# Shaping a minibinder against a CdiI immunity protein

A phenylalanine projects from a helix on this target, beside the open edge of a β-strand and a pair of acidic side chains. The target is a CdiI immunity protein domain-containing protein from Stenotrophomonas, and the sequence used may cover just one domain of it. A script mutated a 92-residue minibinder against it, making each step on the best design so far, called the parent. Every structure here was computed, and every binding outcome was inferred from those models, with nothing measured.

Target sequence: MLKVEIESLRFYSRFDEDAFFSRLSKTSGVVSVEGFLRTINVSVDPSAVDEDGMRELISLFQRYGIDMRQLRELETKEFSTWMRNRSAYWFKSMYPDP

Starting binder: GKKIFKIEPIASEEYEDEDDPDVYSLAHSKLIVTFEGDLVVVKKLSTGVTFTYTLESFAKILRALIRIAKRYGKEDKVKLLKEVLEEAIKRQ

In silico complex, binder last:
Amino acid sequence: MLKVEIESLRFYSRFDEDAFFSRLSKTSGVVSVEGFLRTINVSVDPSAVDEDGMRELISLFQRYGIDMRQLRELETKEFSTWMRNRSAYWFKSMYPDP
Amino acid sequence: GKKIFKIEPIASEEYEDEDDPDVYSLAHSKLIVTFEGDLVVVKKLSTGVTFTYTLESFAKILRALIRIAKRYGKEDKVKLLKEVLEEAIKRQ
């Protein structure tokens, strides 16, 4: 079980907040979503994340400005080719230089 | 012991720019607030998502919610929020 931490996320309307949590909770492999103070803790079962789920997490994190680097822990052999595409909008955020 | 409060949304208007976004979210949500020892478990009924706060952090939030409720003349809500704040302070 992977734990993802989302810090100090800001929502600009009630519908924005509802949309975020709905998208997150419906994503394959997301088991639970719980808050503590200003941190949103997401529990992810890596074996239950399919490609559509992985792409949804990436797009959701991009839209809300969430740290992409945590998603590297979900990279499998099957995902590596497209996840490591240097032309992808997420590449520099997810795989920054050391 | 365990203590539970049900709080109706405090505000339905657009929040002002100077309001804390976390406070804004809670002000517009129907809440179930449960005090369990030194923690406060808050369920937002619109999303079903639970947020846990320390007594100190939730007391700060409650003071901000009271300020908002007073700003809009919601005296019944001010009274309830003060009861919740008293519970948070009592457990500290």

In the starting model, the binder's fourth strand paired with the target's strand edge, through backbone hydrogen bonds from Thr50 and Thr52 to target Gly35 and Leu37. Binder Thr47, Val49 and Phe51 gathered around that helical phenylalanine, Phe21. Polar contacts lay alongside: binder Ser25 and Lys44 engaged target Glu17, while binder Asp20 and Asp22 formed salt bridges with target Arg38.

## The second helix and the sheet

The first step, R71K, was predicted to be deleterious. Position 71 lay on the binder's second helix, where neither arginine nor lysine made a lasting contact with the target. The interface contacts did not explain the loss.

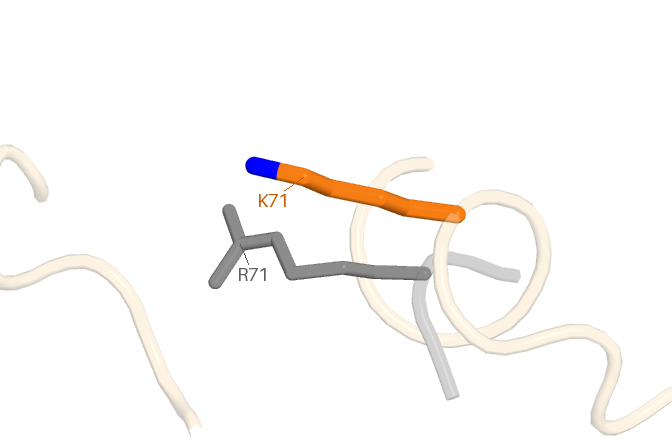
R71K, with the old side chain in gray and the new one in orange; target residues, blue in other close-ups, are too distant to appear. Throughout, dashed lines are the polar contacts of just the one model drawn; the discussion ignores those that don't recur across predictions.

K44G, on the third strand, was predicted to destabilize the complex. Lys44 had formed a salt bridge with target Glu17, and with glycine the binder could not be placed reliably. Losing the charge pair was a plausible cause, although glycine may also have loosened the strand.

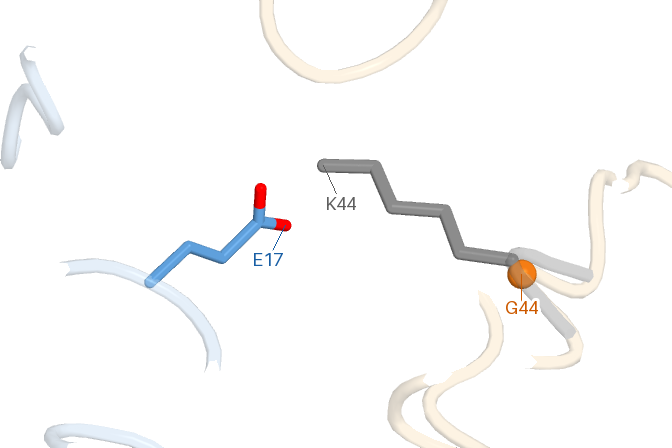
K44G beside target Glu17.

On the fourth strand, F51Q was predicted to be strongly deleterious. The phenylalanine had rested against target Phe21, Gly35 and Ile40, and the glutamine variant had no well-defined binding mode. A polar amide was probably a poor substitute for a ring in such nonpolar surroundings.

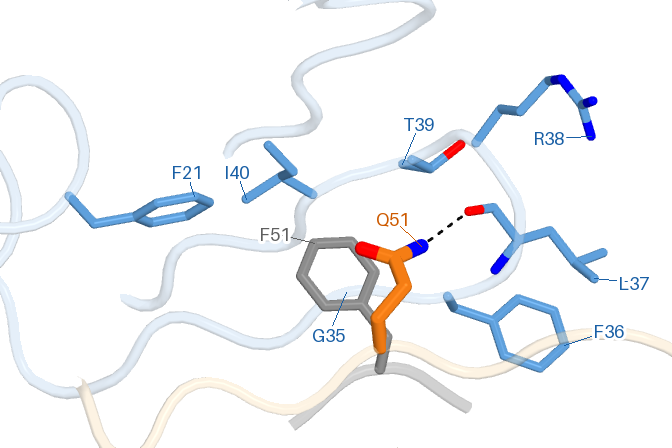
F51Q with target Phe21 and the stretch from Gly35 to Ile40.

## Around target Glu17 and the strand edge

The double mutation S25R/V49I was predicted to be neutral. On the binder's first helix, Arg25 replaced serine's hydrogen bond to target Glu17 with packing and a salt bridge. On the fourth strand, Ile49 kept valine's contact with target Phe21 and also reached Val33. Binder Lys44 gained a salt bridge to target Asp18, but Phe51 and Tyr53 lost touch with target Ile40 and Leu37, respectively.

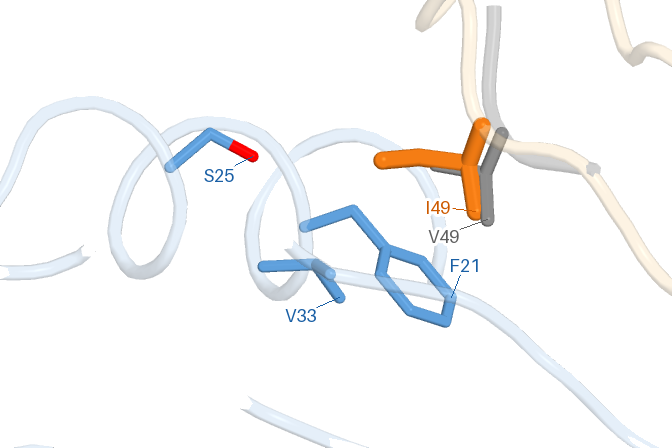
V49I with the target's Phe21, Ser25 and Val33.

S25R alone also came out neutral in the prediction. The same salt bridges appeared and the same nonpolar contacts disappeared, while binder Tyr24 gained a contact with target Ser13. The trade therefore followed the arginine, suggesting that better charge pairing was offset by poorer packing and that Ile49 had added little.

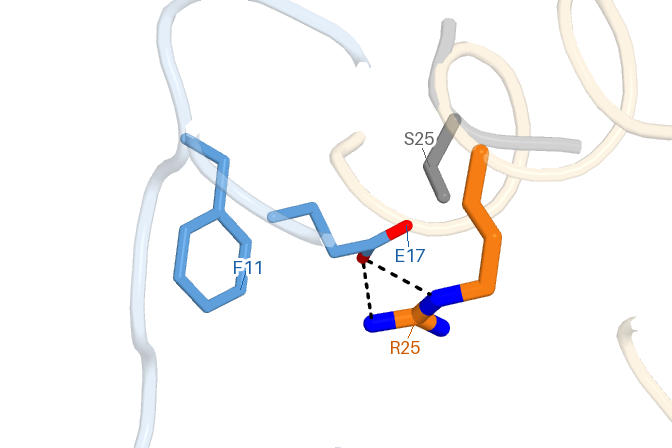
S25R near target Phe11 and Glu17.

T54Y, farther along the fourth strand, was predicted to leave stability about the same. Threonine had only grazed target Leu37, whereas tyrosine lay against both Phe36 and Leu37. Covering more of this nonpolar surface brought no evident reward.

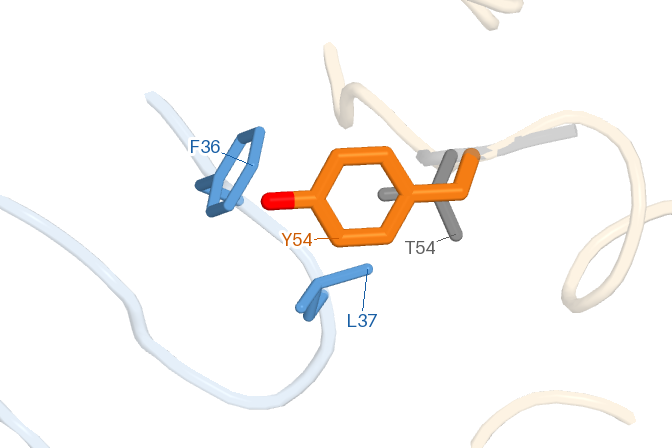
T54Y alongside target Phe36 and Leu37.

At the same position, T54K was predicted to destabilize the complex severely. The light contact with target Leu37 gave way to a model with no dependable binder placement. Since the larger tyrosine had been tolerated, size alone seemed an unlikely cause, and a flexible, charged chain may have suited this spot poorly.

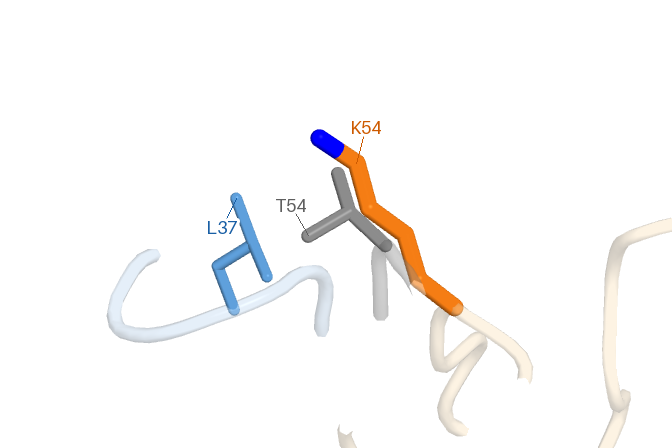
T54K next to target Leu37.

S29N, in a loop after the first helix, was predicted to be beneficial. Serine had made no consistent contact, but asparagine formed a hydrogen bond with target Glu17. Its longer side chain probably brought a donor within reach of the carboxylate without adding charge. This design replaced the starting binder as the parent.

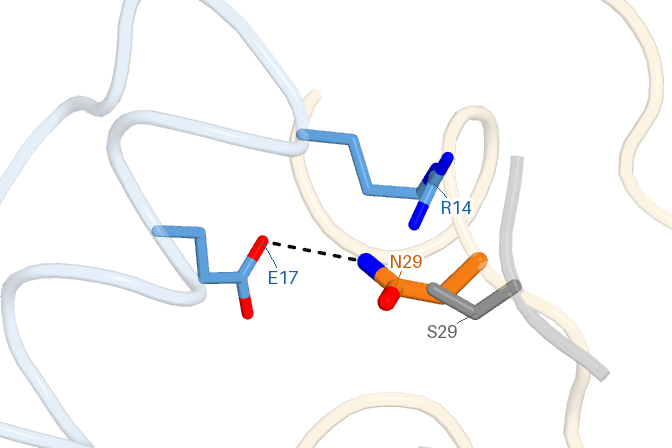
S29N with target Arg14 and Glu17.

## The fourth strand and the first helix

F51L was predicted to be highly deleterious. Where phenylalanine had fitted against target Phe21, Gly35 and Ile40, leucine left the complex without a trustworthy arrangement. Together with the glutamine result, this suggested that hydrophobicity was insufficient and that the ring's size or flat shape mattered.

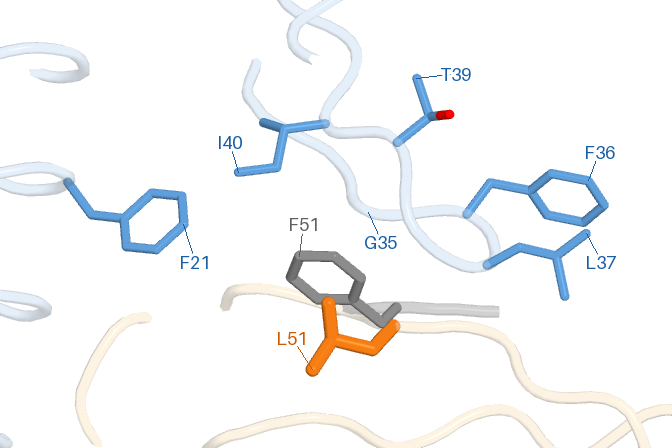
F51L among target residues including Phe21, Gly35 and Ile40.

The prediction for D22Y, on the first helix, was neutral. In this parent, Asp22 only brushed target Leu37 and Arg38. Tyrosine leaned on target Ser8 and Arg38 and hydrogen-bonded to the backbone of Ser8 and Leu9. Why these added contacts gave no advantage was unclear, and the aspartate stayed.

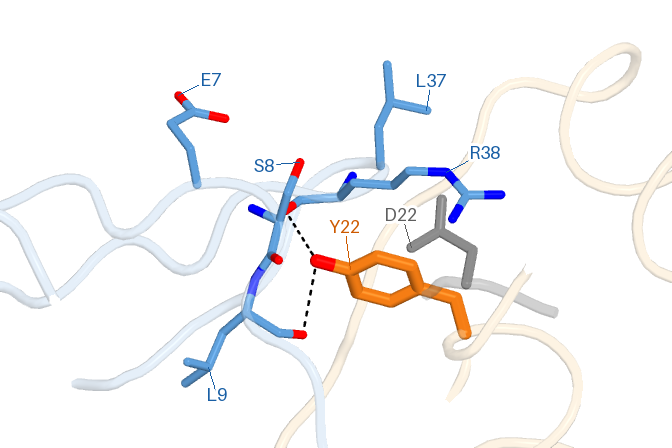
D22Y with target Glu7, Ser8, Leu9, Leu37 and Arg38.

Y24F/F51L was predicted to destabilize the complex greatly. Tyr24, on the first helix, had lain against target Phe11 and Tyr12 and hydrogen-bonded to the Tyr12 backbone. With both its hydroxyl and the Phe51 ring removed, the binder's position became uncertain. F51L had already caused a large loss alone, so the effect of Y24F could not be read.

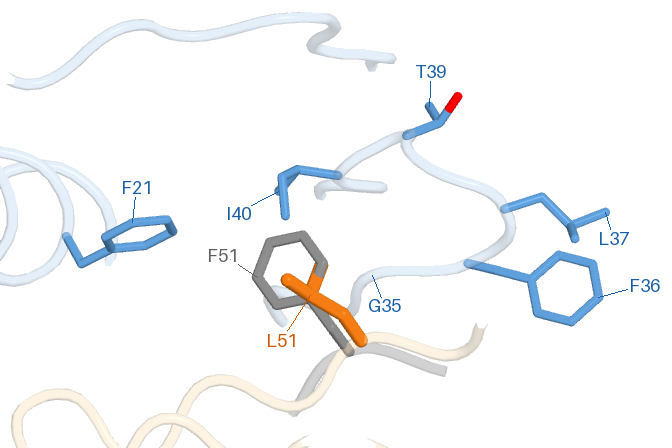
The F51L half of Y24F/F51L, near target Phe21, Gly35 and Ile40.

Y24L was predicted to stabilize the complex. Leucine gave up tyrosine's contacts with target Phe11 and Tyr12 and settled against Arg10 instead. Along the same helix, binder Pro21 reached target Leu9, Asp22 regained its salt bridge with target Arg38, and His28 met target Ser13, although Phe51 lost its contact with target Phe21. The smaller side chain may have let the whole helix sit more favorably. Leu24 joined Asn29 in the parent.

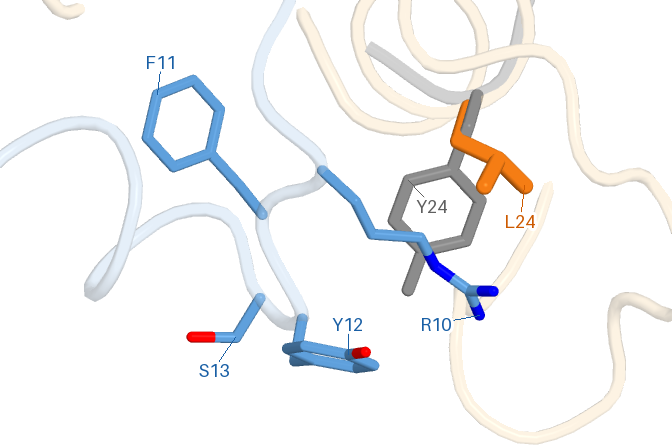
Y24L beside target Arg10, Phe11, Tyr12 and Ser13.

## Along the target's Arg10 loop

Y15F/S46Y, which changed two binder loops, was predicted to be neutral. Tyr15 had lacked a stable contact, and phenylalanine only skimmed target Arg10. At position 46, a hydrogen bond to target Asp18 was exchanged for packing against Arg14, while binder Pro21 lost touch with target Ser8. This step could not separate the effects of the two mutations.

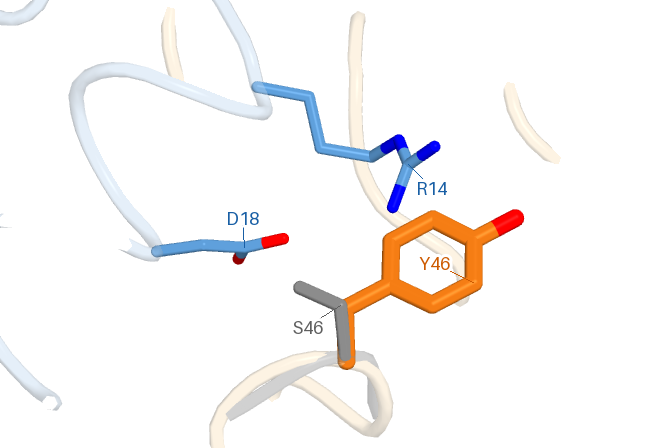
S46Y with target Arg14 and Asp18.

P21Q, early in the first helix, had an essentially neutral predicted effect. Proline had sat against target Ser8 and Leu9, whereas glutamine lay along Arg10 and Phe11 and hydrogen-bonded to the Phe11 backbone. Binder Phe51 recovered its contact with target Phe21, but Leu24 left target Arg10, and His28 left target Ser13 and Glu17. The gains and losses apparently balanced.

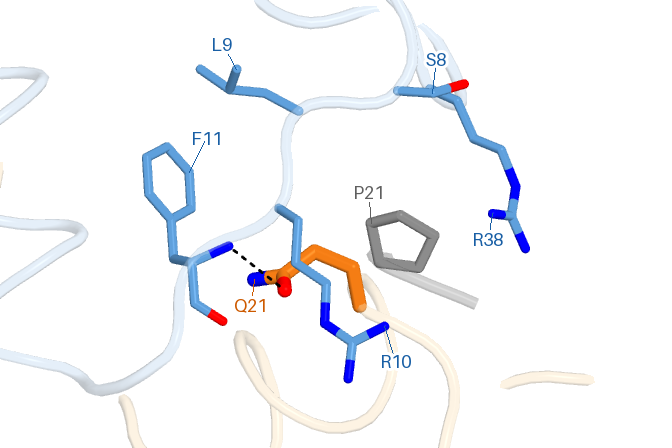
P21Q with target residues Ser8 to Phe11 and Arg38.

H28L was predicted to be neutral as well. The histidine, also on the first helix, had touched target Ser13 and Arg14 and hydrogen-bonded to Glu17, while leucine made only glancing contact with Arg14. Binder Glu18 gained a backbone hydrogen bond to target Arg10, and Pro21 lost target Ser8 and Leu9. The histidine's contacts thus seemed replaceable.

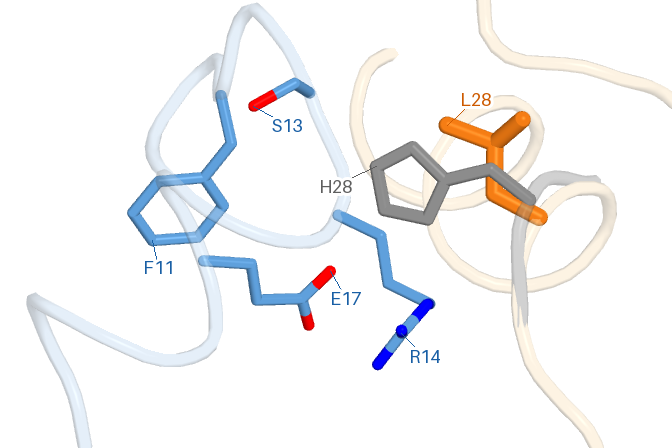
H28L near target Phe11, Ser13, Arg14 and Glu17.

In a binder loop, E13G was predicted to neither stabilize nor destabilize the complex appreciably. Glutamate had rested on target Tyr12 and Ser13 and hydrogen-bonded to the backbone of Arg14, and glycine kept none of this. Those interactions may have been worth little more than the cost of ordering the glutamate and stripping water from it.

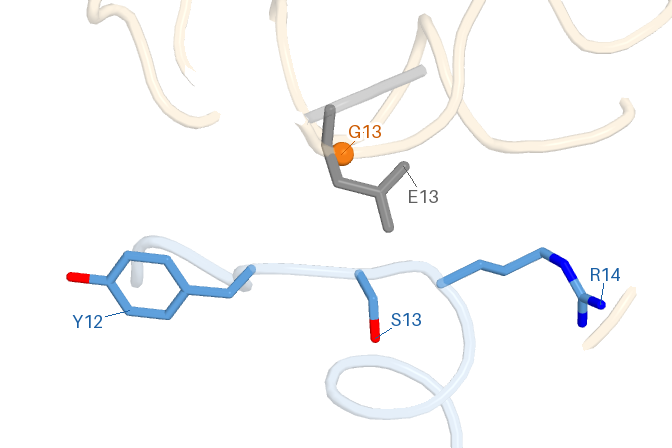
E13G beside target Tyr12, Ser13 and Arg14.

## The strand pairing and its flanks

T54M was predicted to be deleterious. Methionine, like threonine, made only marginal contact with target Leu37, so the contacts offered no explanation. With lysine also unfavorable and tyrosine neutral, one possibility was that this position preferred β-branched or aromatic residues, which generally suit strands.

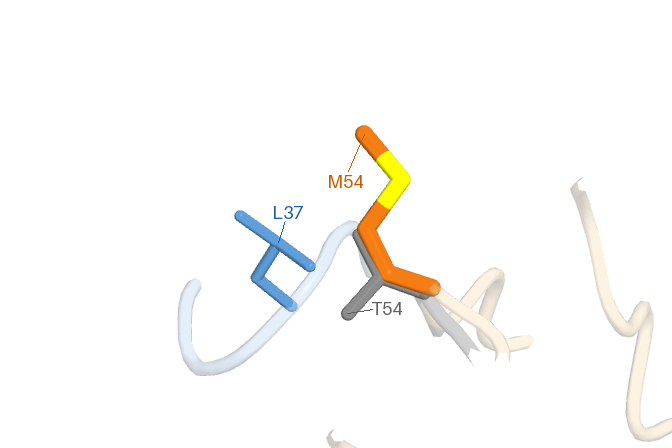
T54M next to target Leu37.

The combination P21Q/S46Y was predicted to be beneficial. Gln21 again exchanged proline's contacts for packing on target Arg10 and Phe11 and a hydrogen bond to the Phe11 backbone. Tyr46 lay against target Arg14, and although serine's hydrogen bond to target Asp18 was gone, binder Thr47 now supplied one. Binder Tyr15 gained contacts with target Tyr12 and Ser13, while Leu24 lost target Arg10 and His28 lost target Ser13 and Glu17.

On this same parent, P21Q had been neutral alone and S46Y neutral alongside Y15F. The two mutations may have cooperated, or keeping Tyr15 may have allowed Tyr46 to help. S46Y was never tried alone, so neither mutation could take the credit. Both were carried forward.

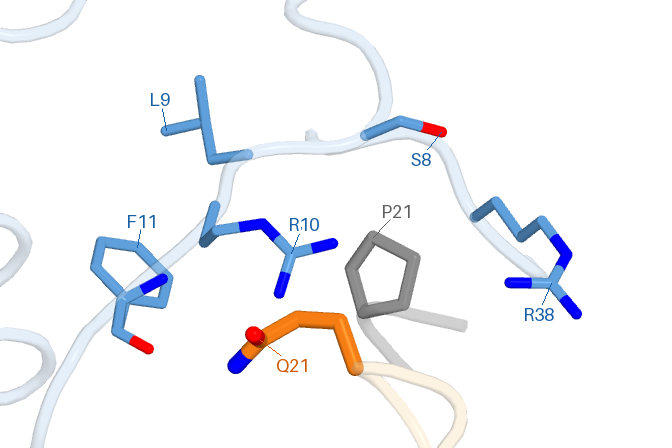
The P21Q half of P21Q/S46Y, with target Ser8 to Phe11 and Arg38.

Y46T/F51T was predicted to destabilize the complex sharply. Thr46 barely reached target Arg14 and Asp18, where tyrosine had packed against the arginine. Thr51 touched target Gly35 and Phe36 but lacked the ring's contacts with Phe21 and Ile40. Binder Thr47 also lost its hydrogen bond to target Asp18, though Gln21 gained target Leu9. Earlier results made the loss of Phe51 a likely contributor, but the mutations were not separated, and the parent was retained.

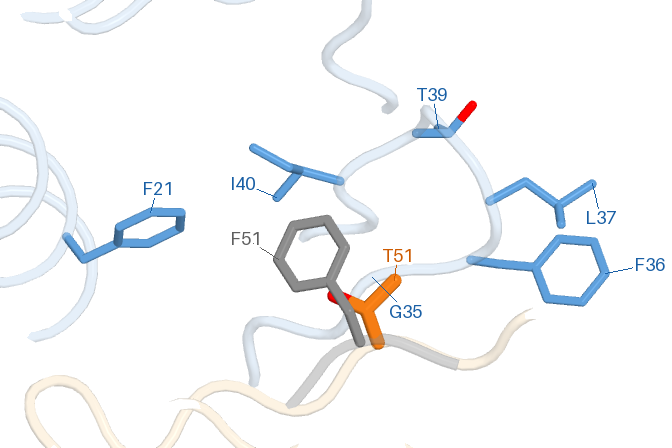
F51T among target residues including Phe21, Gly35, Phe36 and Ile40.

## The whole interface

The best design carried P21Q/Y24L/S29N/S46Y and was predicted to form a far more favorable complex than the starting binder, with a confidently modelled interface.

Final binder: GKKIFKIEPIASEEYEDEDDQDVLSLAHNKLIVTFEGDLVVVKKLYTGVTFTYTLESFAKILRALIRIAKRYGKEDKVKLLKEVLEEAIKRQ

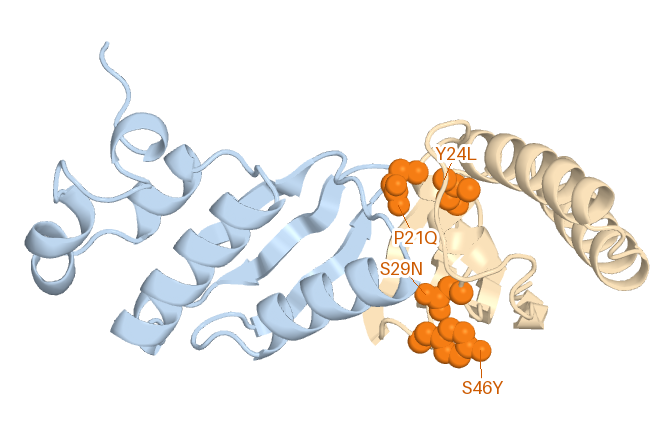
The final complex, with the target in pale blue, the binder in pale orange and the side chains that differ from the start as orange spheres.

The predictions favored a binder strand that paired through Thr50 and Thr52 with target Gly35 and Leu37, with a phenylalanine at position 51 facing target Phe21, Gly35 and Ile40. Binder Thr47, Val49 and Tyr53 completed the packing. Target Glu17 was best served by a lysine at position 44 and nearby hydrogen-bond donors, Ser25 and Tyr15 in the final model, while binder Asp20 and Asp22 complemented target Arg38.

Around that core, the models preferred Gln21 and Tyr46 together, with the amide meeting the target's loop backbone and the ring lying on target Arg14. They also favored leucine over tyrosine at position 24 and asparagine over serine at 29, although the contacts these residues first made did not persist in the final interface.

The predictions argued against glutamine or leucine at position 51, and probably threonine, as well as glycine at 44, lysine or methionine at 54, and even the conservative R71K away from the interface. Extra contacts from Tyr22, Arg25 or Tyr54 brought no predicted gain, so a mutation against this target was best judged by its effect on the whole interface.